# Reshaping an antibody Fv against a single-stranded DNA-specific exonuclease

Our target is the single-stranded DNA-specific exonuclease of Gammaproteobacteria, possibly just one domain of it: MLARGGQMFPEPLFDGHFRLLQQRLVGERHLKVMVEPVGGGPLLDGIAFNVDTALWPDNGVREVQLAYKLDINEFRGNRSLQIIIDNIWPI

Here is our starting Fv, with its heavy chain (HC) and light chain (LC) each numbered sequentially: VH: QVQLQQSGAEVMKPGASVKISCKGTGYLSTNYFTEWVKQRPGHGLERIGEIAPRFGVINYNEKFRGKATFTADKSSKTAYMQLSSLTSEDSAVYYCARRPIWSDDDVYWGQGTSVTVSS VL: DVLMTQTPLSLPVSLGDQASISCRSSQSLVNILGNTDFEWYLQKPGQSPKLLIYKISDRASGVPDRFSGSGSGTDFTLKISRVEAEDLGVYYCFQSSYKPATFGGGTKLEIK

Predicted complex (target, then binder):
């Protein structure tokens, strides 16, 4: 069940404060990241599509605020959780 | 096993449009980019652009903006590329390729679609 | 655009030889985090291209260990330690670190 009890709402959008552990530009303009929630939790792989490549990647940025959606990938019987990043801001 | 099937060869007149399809089978994920590549004899490979419809991603190499248009049908796992205002320079083999977003070690290619533009 | 220049254009070999194919980019492909989106493809006669190497040196799924990639900055090399008949075809380098993503012009590996 999504957080909103089954009403006709879009997929939940989350926000949070993360340590930016890795970042890599892929496909000319998509930023793949590995992040760690500042308050604790698992490491998460994520992707932000079509970033401004004048701003990203930036190895001086160590923490970020993210607006994101969860994405569960099932492959060969294994489940993994990734995030789809709608917005990324350096802190 | 992922397989990509492209539509058949096309012989076209100058000024016409053609639409090439690329249908995926053998996987359940929607987490991939579909890329389009042009190959003319003597000109190697040129990347036209990409589409990932689940995420609202469509990007073109500027050389092909206005020439190529990408669409997709998520329910049938089929991507399309339309080429407009055909000239002899559009005669080529066109490939679709699918690149999984969360994996770097595979790219799956269609068999290619030959387009011949004759006057 | 990033220009990818491959040498040689044609590489005649005998079976069992070592082969070496070079690709030079017109600007450095290493981003500030040290990652490079650089790949090698093989297109065998009558077939579509197939990924051999990703991230400069990592072999794609099912690629034999006689293929190795190396390089940094602007200079990249594909080596085949013992050429086999199934290795014949055209090899392309490819970068997607900078828009637009571009292929090299190709190197044809052929029997002497």
């Amino acid at each position: 069940m999504l957080a909103r009890g089954g009403q006709m709402f879009p997929e939940p959008l989350f926000d949070g404060h993360f340590r930016l552990l890795q970042q890599r530009l892929v496909g000319e303009r998509h930023l793949k990241v590995m992040v760690e929630p500042v308050g604790g939790g698992p490491l998460l792989d994520g992707i932000a599509f079509n970033v401004d490549t004048a701003l990203w990647p930036d190895n001086g940025v160590r923490e970020v605020q993210l607006a994101y959606k969860l994405d569960i990938n099932e492959f060969r019987g294994n489940r993994s959780l990734q995030i789809i990043i709608d917005n990324i801001w350096p802190i | 096993q992922v397989q990509l099937q492209q539509s058949g060869a096309e012989v076209m007149k100058p000024g016409a449009s053609v639409k090439i399809s690329c249908k995926g089978t053998g996987y359940l994920s929607t987490n991939y980019f579909t890329e389009w590549v042009k190959q003319r004899p003597g000109h190697g490979l040129e990347r036209i652009g990409e589409i990932a419809p689940r995420f609202g991603v469509i990007n073109y190499n500027e050389k092909f903006r206005g020439k190529a248009t990408f669409t997709a049908d998520k329910s049938s796992k089929t991507a399309y590329m339309q080429l407009s205002s055909l000239t002899s320079e559009d005669s080529a083999v066109y490939y679709c390729a699918r690149r999984p977003i969360w994996s770097d070690d595979d790219v799956y290619w269609g068999q290619g679609t030959s387009v011949t533009v004759s006057s | 655009d990033v220009l990818m220049t491959q040498t040689p254009l044609s590489l005649p070999v005998s079976l069992g030889d070592q082969a070496s194919i070079s690709c030079r980019s017109s600007q450095s492909l290493v981003n500030i985090l040290g990652n490079t989106d650089f790949e090698w493809y093989l297109q065998k006669p009558g077939q579509s291209p197939k990924l051999l190497i990703y991230k400069i040196s990592d072999r794609a799924s099912g690629v034999p260990d006689r293929f190795s990639g190396s390089g940094s900055g602007t200079d990249f090399t594909l080596k085949i330690s013992r050429v086999e008949a199934e290795d014949l075809g055209v090899y392309y380098c490819f970068q997607s670190s900078y828009k637009p993503a571009t292929f090299g012009g190709g190197t044809k590996l052929e029997i002497k």

Every structure and outcome we discuss is a computed prediction, plausible but untested by experiment.

## HC Ser29 to Arg

We begin in CDR-H1, changing HC Ser29 to Arg. The serine only grazes target Asn73.

After this substitution, the interface is plausibly as stable as before. The arginine forms a salt bridge and a backbone hydrogen bond with target Glu74, while HC Thr30 picks up target Asn73 and Phe75. Perhaps the cost of immobilizing a flexible side chain cancels these gains. The starting design remains the running best.

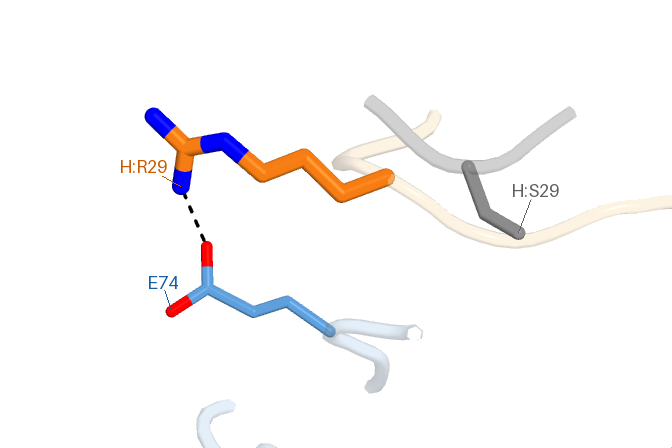
HC Ser29 to Arg, with the old binder overlaid on the new pose, the old side chain gray, the new one orange and target Glu74 blue. Throughout, dashed lines are the polar contacts of just the one model drawn; some don't hold up in repeat predictions, and the text doesn't count them.

## HC Ile101 to Ser and LC Tyr98 to Asn

This candidate pairs HC Ile101 to Ser with LC Tyr98 to Asn. The CDR-H3 isoleucine rests against target Ile47 and Phe49, and its backbone hydrogen-bonds to target Lys32. The CDR-L3 tyrosine has no consistent target partner.

Judged against the running best, the predicted hold is far looser. The Fv no longer settles into a reliable position. Losing a hydrophobic side chain from a hydrophobic patch is a reasonable explanation, but we cannot separate the two substitutions. We keep neither.

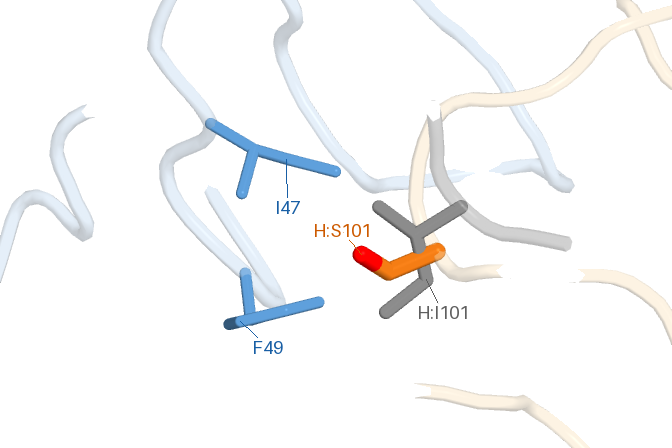
HC Ile101 to Ser, overlaid on the earlier pose beside target Ile47 and Phe49.

## HC Trp102 to Asn

Next door, we change HC Trp102 to Asn. The indole ring spreads across target Lys32, Asp45, Gly46, Ile47 and Gln82.

The prediction here is weaker binding than the running best. No dependable docking geometry emerges, probably because a small amide cannot cover the strand surface that the broad ring does. The tryptophan stays.

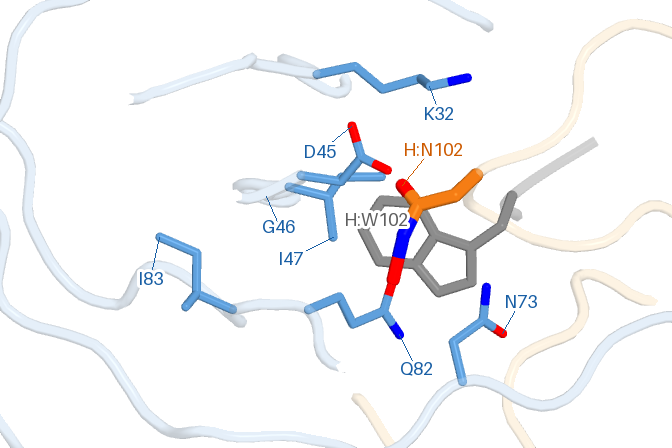
HC Trp102 to Asn, with target residues including Lys32, Asp45, Gly46, Ile47 and Gln82.

## HC Asn31 to His

Back in CDR-H1, consider HC Asn31 to His. The asparagine makes a hydrogen bond to target Asp71.

With histidine, the modelled interface is more stable. The ring hydrogen-bonds to both Asp71 and Asn73 of the target and lies against them, although HC Ile101 loses touch with target Ile47. Imidazole seems to suit this polar strand by offering a flat face along with its bonding nitrogens. This becomes the running best.

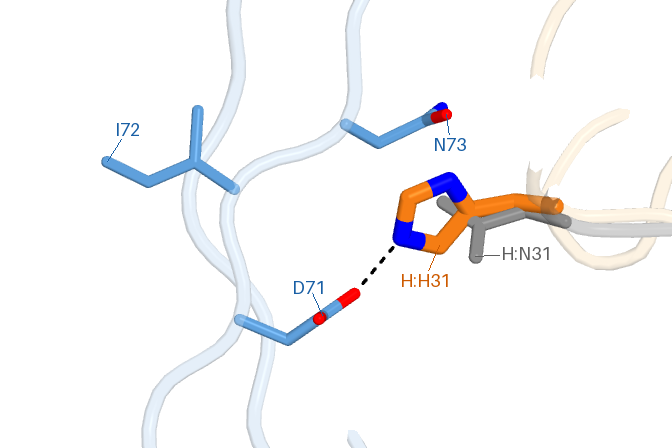
HC Asn31 to His beside target Asp71, Ile72 and Asn73.

## HC Phe55 to His

Now we try histidine in CDR-H2, with HC Phe55 to His. The phenylalanine sits against target Phe49 and Ile84.

Compared with the running best, this candidate's computed grip is much looser. Histidine reaches the same partners, but contacts shift elsewhere, and HC Asp104 loses its salt bridge to target Lys32. The likely problem is burying polar nitrogens against hydrocarbon, which cannot replace their bonds to water. We retain phenylalanine.

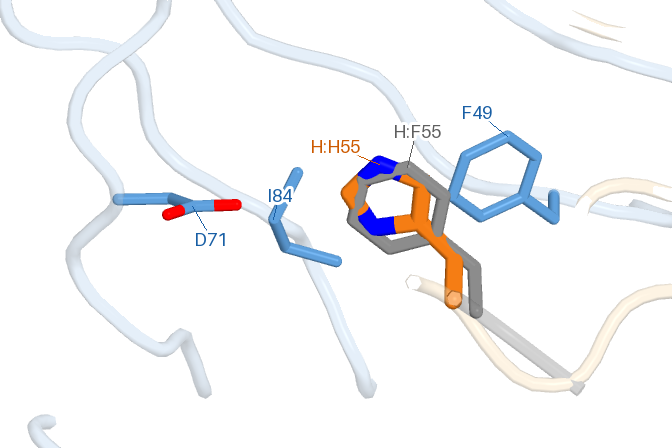
HC Phe55 to His near target Phe49, Asp71 and Ile84.

## LC Ile32 to Val and LC Asp37 to Asn

In CDR-L1, we combine LC Ile32 to Val with LC Asp37 to Asn. The isoleucine touches target Asn59, and the aspartate forms a salt bridge with target Arg24.

For this pair, predicted binding improves on the running best. Valine rests on target Pro57, while asparagine hydrogen-bonds to target Arg24 and the backbone of target Leu25. An amide can donate as well as accept hydrogen bonds, which may suit this strand, though either substitution could be responsible. Both carry forward.

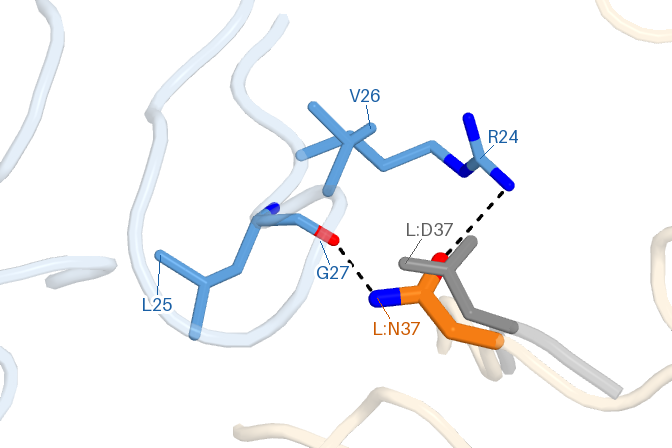
LC Asp37 to Asn alongside target Arg24, Leu25, Val26 and Gly27.

## HC Asn59 to Gln

HC Asn59 to Gln lengthens a CDR-H2 side chain by one carbon. The asparagine hydrogen-bonds to target Arg29 and Asn50 and leans on that arginine.

The resulting interface is plausibly less stable. Glutamine preserves those contacts, but HC Glu50 stops packing against target His30. The extra length may disturb its neighbours, so asparagine remains.

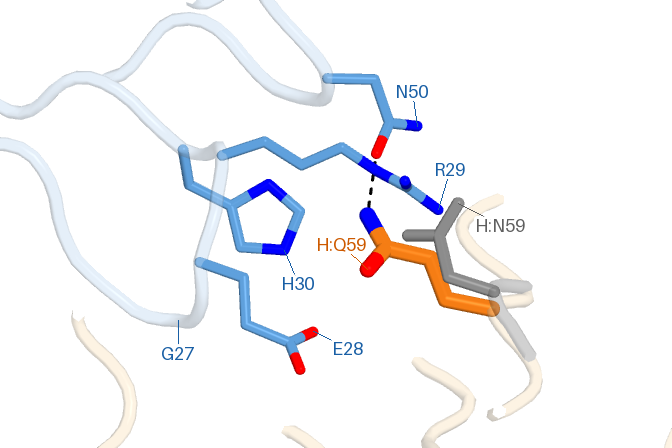
HC Asn59 to Gln, with target residues including Arg29, His30 and Asn50.

## HC Asn59 to His

At the same position, HC Asn59 to His puts a ring in place of the amide that links target Arg29 and Asn50.

Set against the running best, the expected hold is looser. Histidine touches both residues but hydrogen-bonds to neither. HC Glu50 again loses its packing, and LC Val32 leaves target Pro57. Taken with glutamine, this suggests a site sized for a short amide. We keep asparagine.

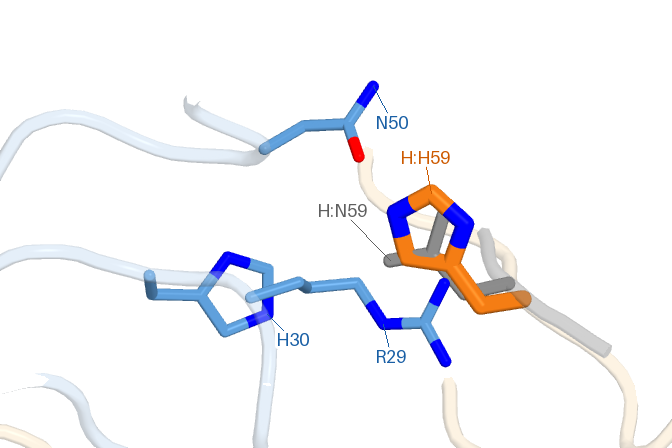
HC Asn59 to His beside target Arg29, His30 and Asn50.

## HC Arg54 to Gly

HC Arg54 to Gly removes a CDR-H2 side chain that forms a salt bridge with target Asp71.

Binding is predicted to weaken relative to the running best. Glycine makes no lasting contact, and new packing elsewhere, on target Phe75 and Ile47, apparently fails to compensate. The lost charge pair is the simplest explanation, perhaps along with a floppier loop. Arginine stays.

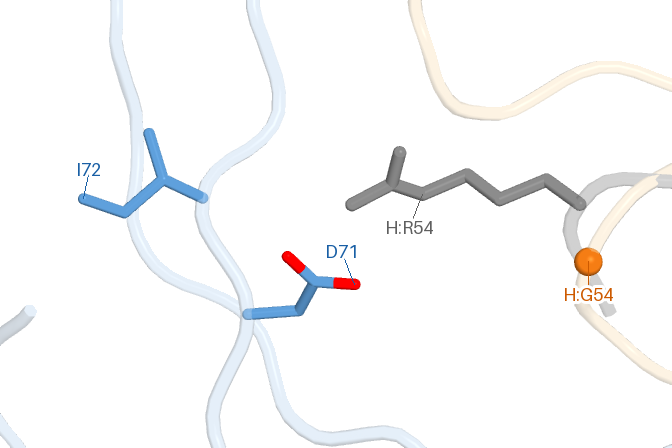
HC Arg54 to Gly near target Asp71 and Ile72.

## LC Lys99 to Pro

In CDR-L3, we change LC Lys99 to Pro. The lysine lies along target Glu28 and Arg29, bringing its positive charge close to the arginine's.

The interface is plausibly just as stable afterwards. Proline still touches Glu28 and removes the repulsion, but HC Asn59 loses its hydrogen bond to target Arg29, and LC Val32 slips off target Pro57. These effects may cancel, and the running best stands.

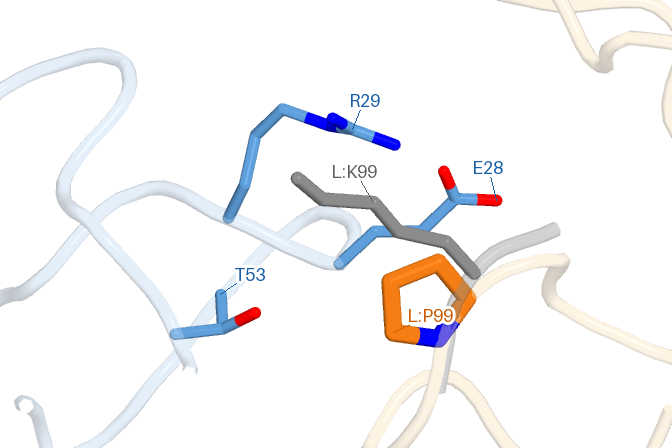
LC Lys99 to Pro with target Glu28, Arg29 and Thr53.

## LC Asn31 to Asp

LC Asn31 to Asp adds a negative charge to CDR-L1, where the asparagine just brushes target Leu25 and Pro57.

Judged against the running best, the predicted hold is firmer. The aspartate merely skims Pro57, so its own contacts do not explain this. Elsewhere, LC Asn35 and the backbone of LC Thr36 gain hydrogen bonds to target Arg24, while HC Asp104 loses its salt bridge there. HC Phe55 also reaches target Asp71. The charge may help settle the loop around Arg24. This is our new running best.

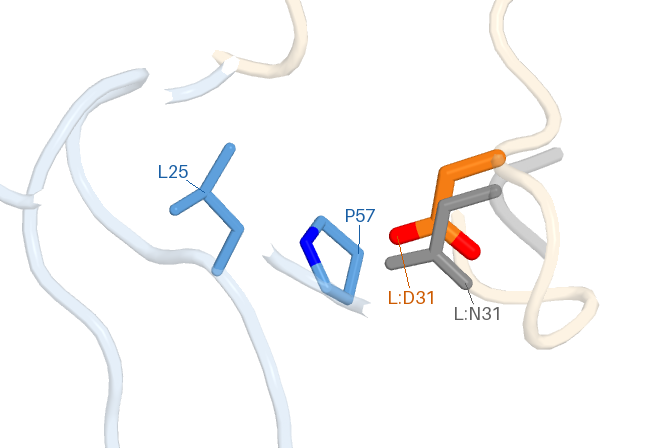
LC Asn31 to Asp beside target Leu25 and Pro57.

## LC Thr36 to Asn

Further along that loop comes LC Thr36 to Asn. The threonine hydrogen-bonds to target Arg24 through its backbone.

The computed verdict on binding is essentially unchanged. The backbone bond survives, which may be why the side chain matters little. HC Asp104 regains its bridge to Arg24, while LC Asn35 loses its hydrogen bond there and LC Val32 leaves target Pro57. We stay with threonine.

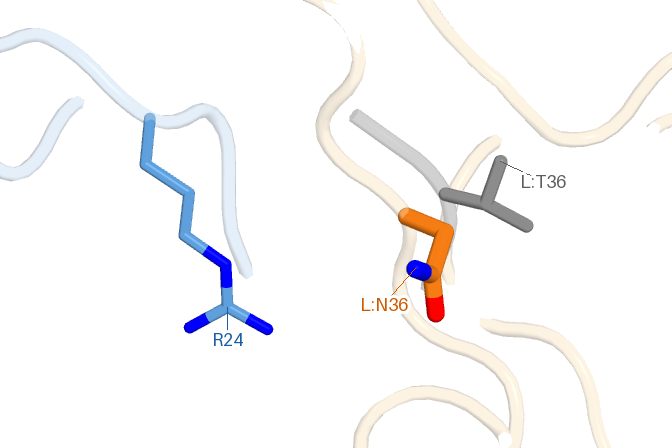
LC Thr36 to Asn next to target Arg24.

## HC Phe33 to Leu and LC Leu33 to Tyr

This candidate alters the first CDR of each chain, with HC Phe33 to Leu and LC Leu33 to Tyr. The phenylalanine meets target His30 and Phe49, and the original leucine meets target Gln23, Pro57 and Asn59.

Together they give a far less stable modelled interface. The tyrosine keeps its predecessor's partners and adds target Gln22 and a hydrogen bond to the backbone of target Leu21. The new HC leucine, however, scarcely reaches His30 or Phe49. Lost aromatic packing may outweigh the additions, although neither substitution is tested alone. Both are dropped.

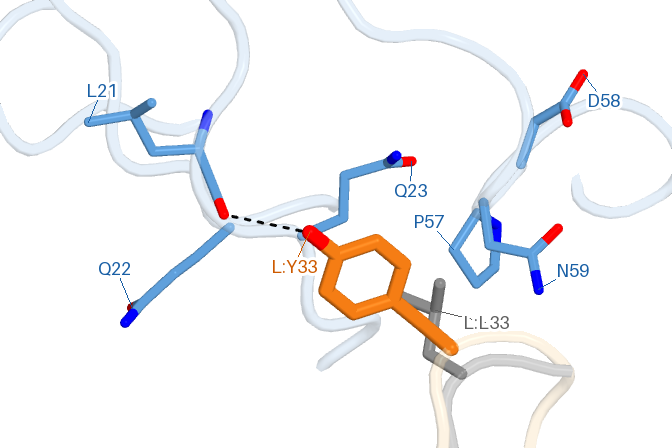
LC Leu33 to Tyr among target Leu21, Gln22, Gln23, Pro57, Asp58 and Asn59.

## HC Tyr27 to Phe

HC Tyr27 to Phe takes the hydroxyl off a CDR-H1 ring that rests against target Phe75.

The expected hold is neither firmer nor looser than that of the running best. Phenylalanine has no persistent target contact, suggesting that this ring pairing contributes little. We leave tyrosine in place.

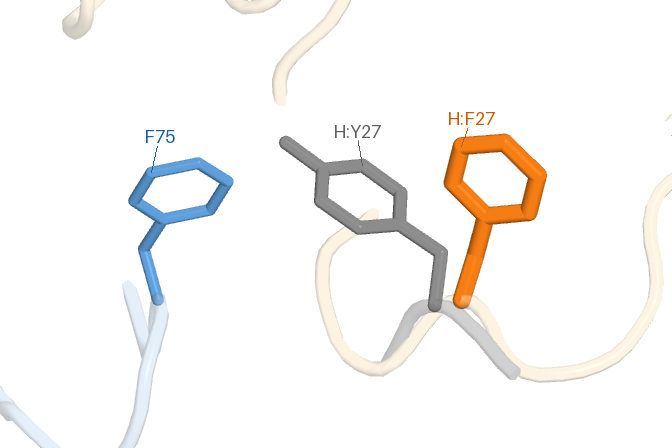
HC Tyr27 to Phe near target Phe75.

## LC Lys99 to Ala

With LC Lys99 to Ala, we return to the lysine lying along target Glu28 and Arg29.

Predicted binding is about level with the running best. Alanine keeps the Glu28 contact and gives up both the packing and the repulsion at Arg29. As with proline, the long side chain looks dispensable, but removing it brings no clear benefit. Lysine remains.

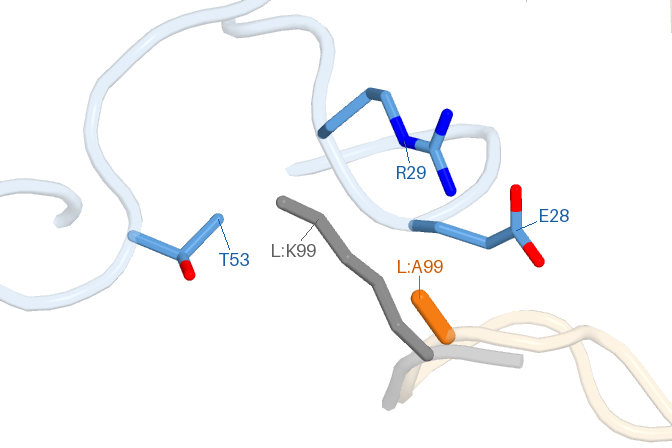
LC Lys99 to Ala with target Glu28, Arg29 and Thr53.

## HC Ser103 to Thr

HC Ser103 to Thr adds a methyl group in CDR-H3, where the serine touches target Phe75.

After this substitution, the interface is plausibly about as stable. Threonine loses that contact, and HC Trp102 comes away from target Asn73. Once again, touching Phe75 appears optional. We keep serine.

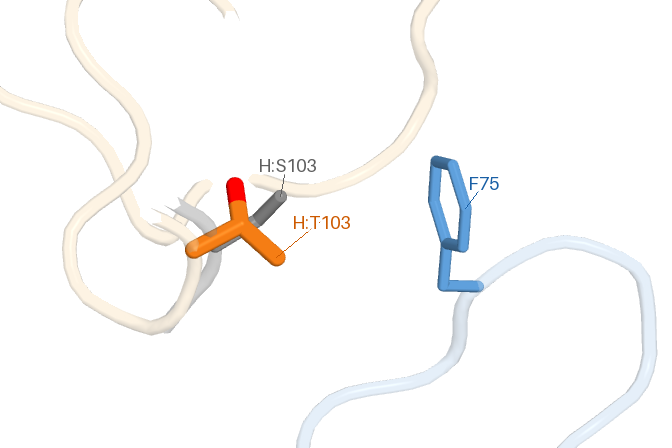
HC Ser103 to Thr near target Phe75.

## HC Val57 to Thr and LC Lys99 to Arg

Here we pair HC Val57 to Thr with LC Lys99 to Arg. The CDR-H2 valine sits on target Phe49, and the lysine contacts target Glu28 and Arg29.

Beside the running best, this candidate has a looser predicted grip. Both new residues keep the old partners, so the contacts alone give no explanation. Threonine may put a hydroxyl on a hydrophobic surface, or arginine may sit less comfortably beside target Arg29. We cannot tell which, and adopt neither.

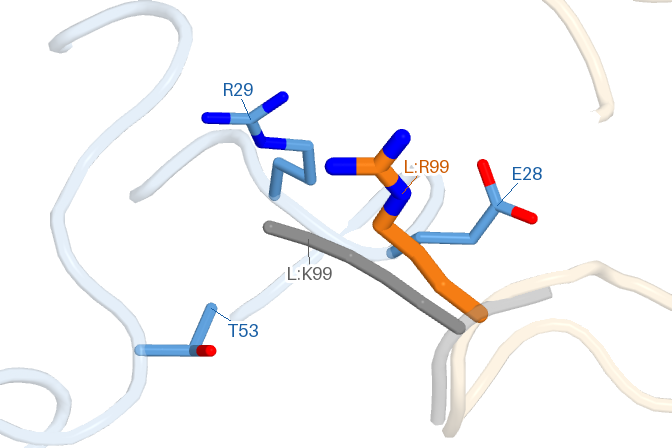
LC Lys99 to Arg with target Glu28, Arg29 and Thr53.

## LC Leu33 to Ile

LC Leu33 to Ile moves the branch point of a side chain that touches target Gln23, Pro57 and Asn59.

The prediction for binding is much the same as for the running best. Isoleucine meets the same residues, so this surface seems to accept either hydrophobic shape. Leucine stays.

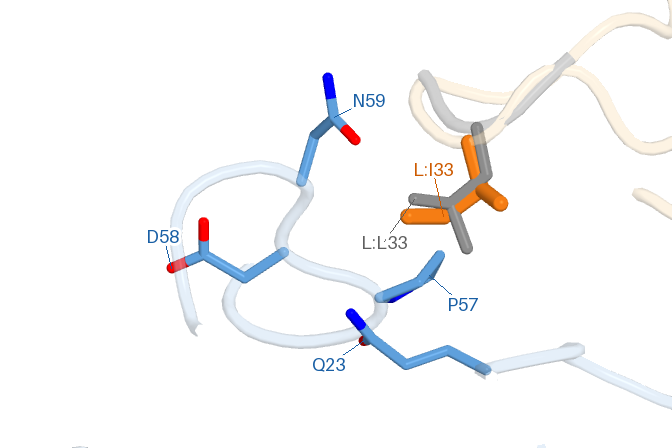
LC Leu33 to Ile beside target Gln23, Pro57, Asp58 and Asn59.

## The design we carry away

Our best design overall combines HC Asn31 to His, LC Asn31 to Asp, LC Ile32 to Val and LC Asp37 to Asn. It is predicted to bind far better than the start, with a confidently modelled interface.

Here is its sequence: VH: QVQLQQSGAEVMKPGASVKISCKGTGYLSTHYFTEWVKQRPGHGLERIGEIAPRFGVINYNEKFRGKATFTADKSSKTAYMQLSSLTSEDSAVYYCARRPIWSDDDVYWGQGTSVTVSS VL: DVLMTQTPLSLPVSLGDQASISCRSSQSLVDVLGNTNFEWYLQKPGQSPKLLIYKISDRASGVPDRFSGSGSGTDFTLKISRVEAEDLGVYYCFQSSYKPATFGGGTKLEIK

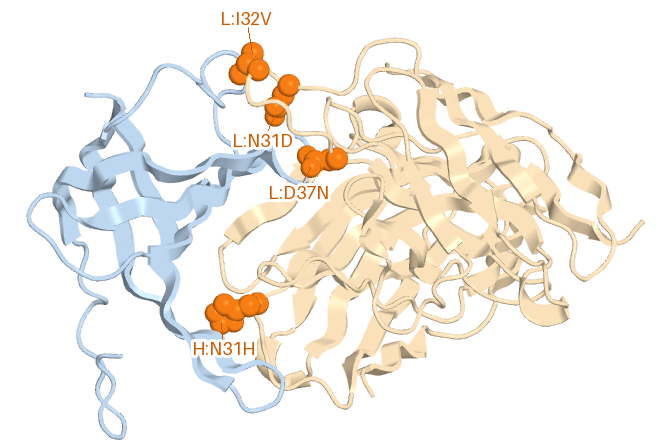
The whole complex, with the target pale blue, the Fv pale orange and the substituted side chains as orange spheres.

## What this target wants from a binder

The predictions favor a hydrophobic centre, with aromatic HC Phe33 and Phe55 and aliphatic HC Val57 and Ile101 around target Phe49, and the broad ring of HC Trp102 over target Ile47. The evidence is cleanest for HC Phe55 and Trp102, which are each substituted alone.

Around that centre, they favor well-fitted polar groups. Target Asp71 and Asn73 take a hydrogen-bonding ring at HC 31, and Asp71 also takes a positive charge at HC 54. Target Arg29 and Asn50 prefer a short amide at HC 59. In the loop facing target Arg24 and Pro57, the preference is for LC Asp31, along with LC Val32 and Asn37 as a pair. There appears to be more latitude at HC 27, 29 and 103 and LC 36 and 99.

The predictions argue against shrinking the central side chains or making them polar, enlarging HC Asn59, removing HC Arg54, or counting on extra contacts at the rim to make up for packing lost at the centre.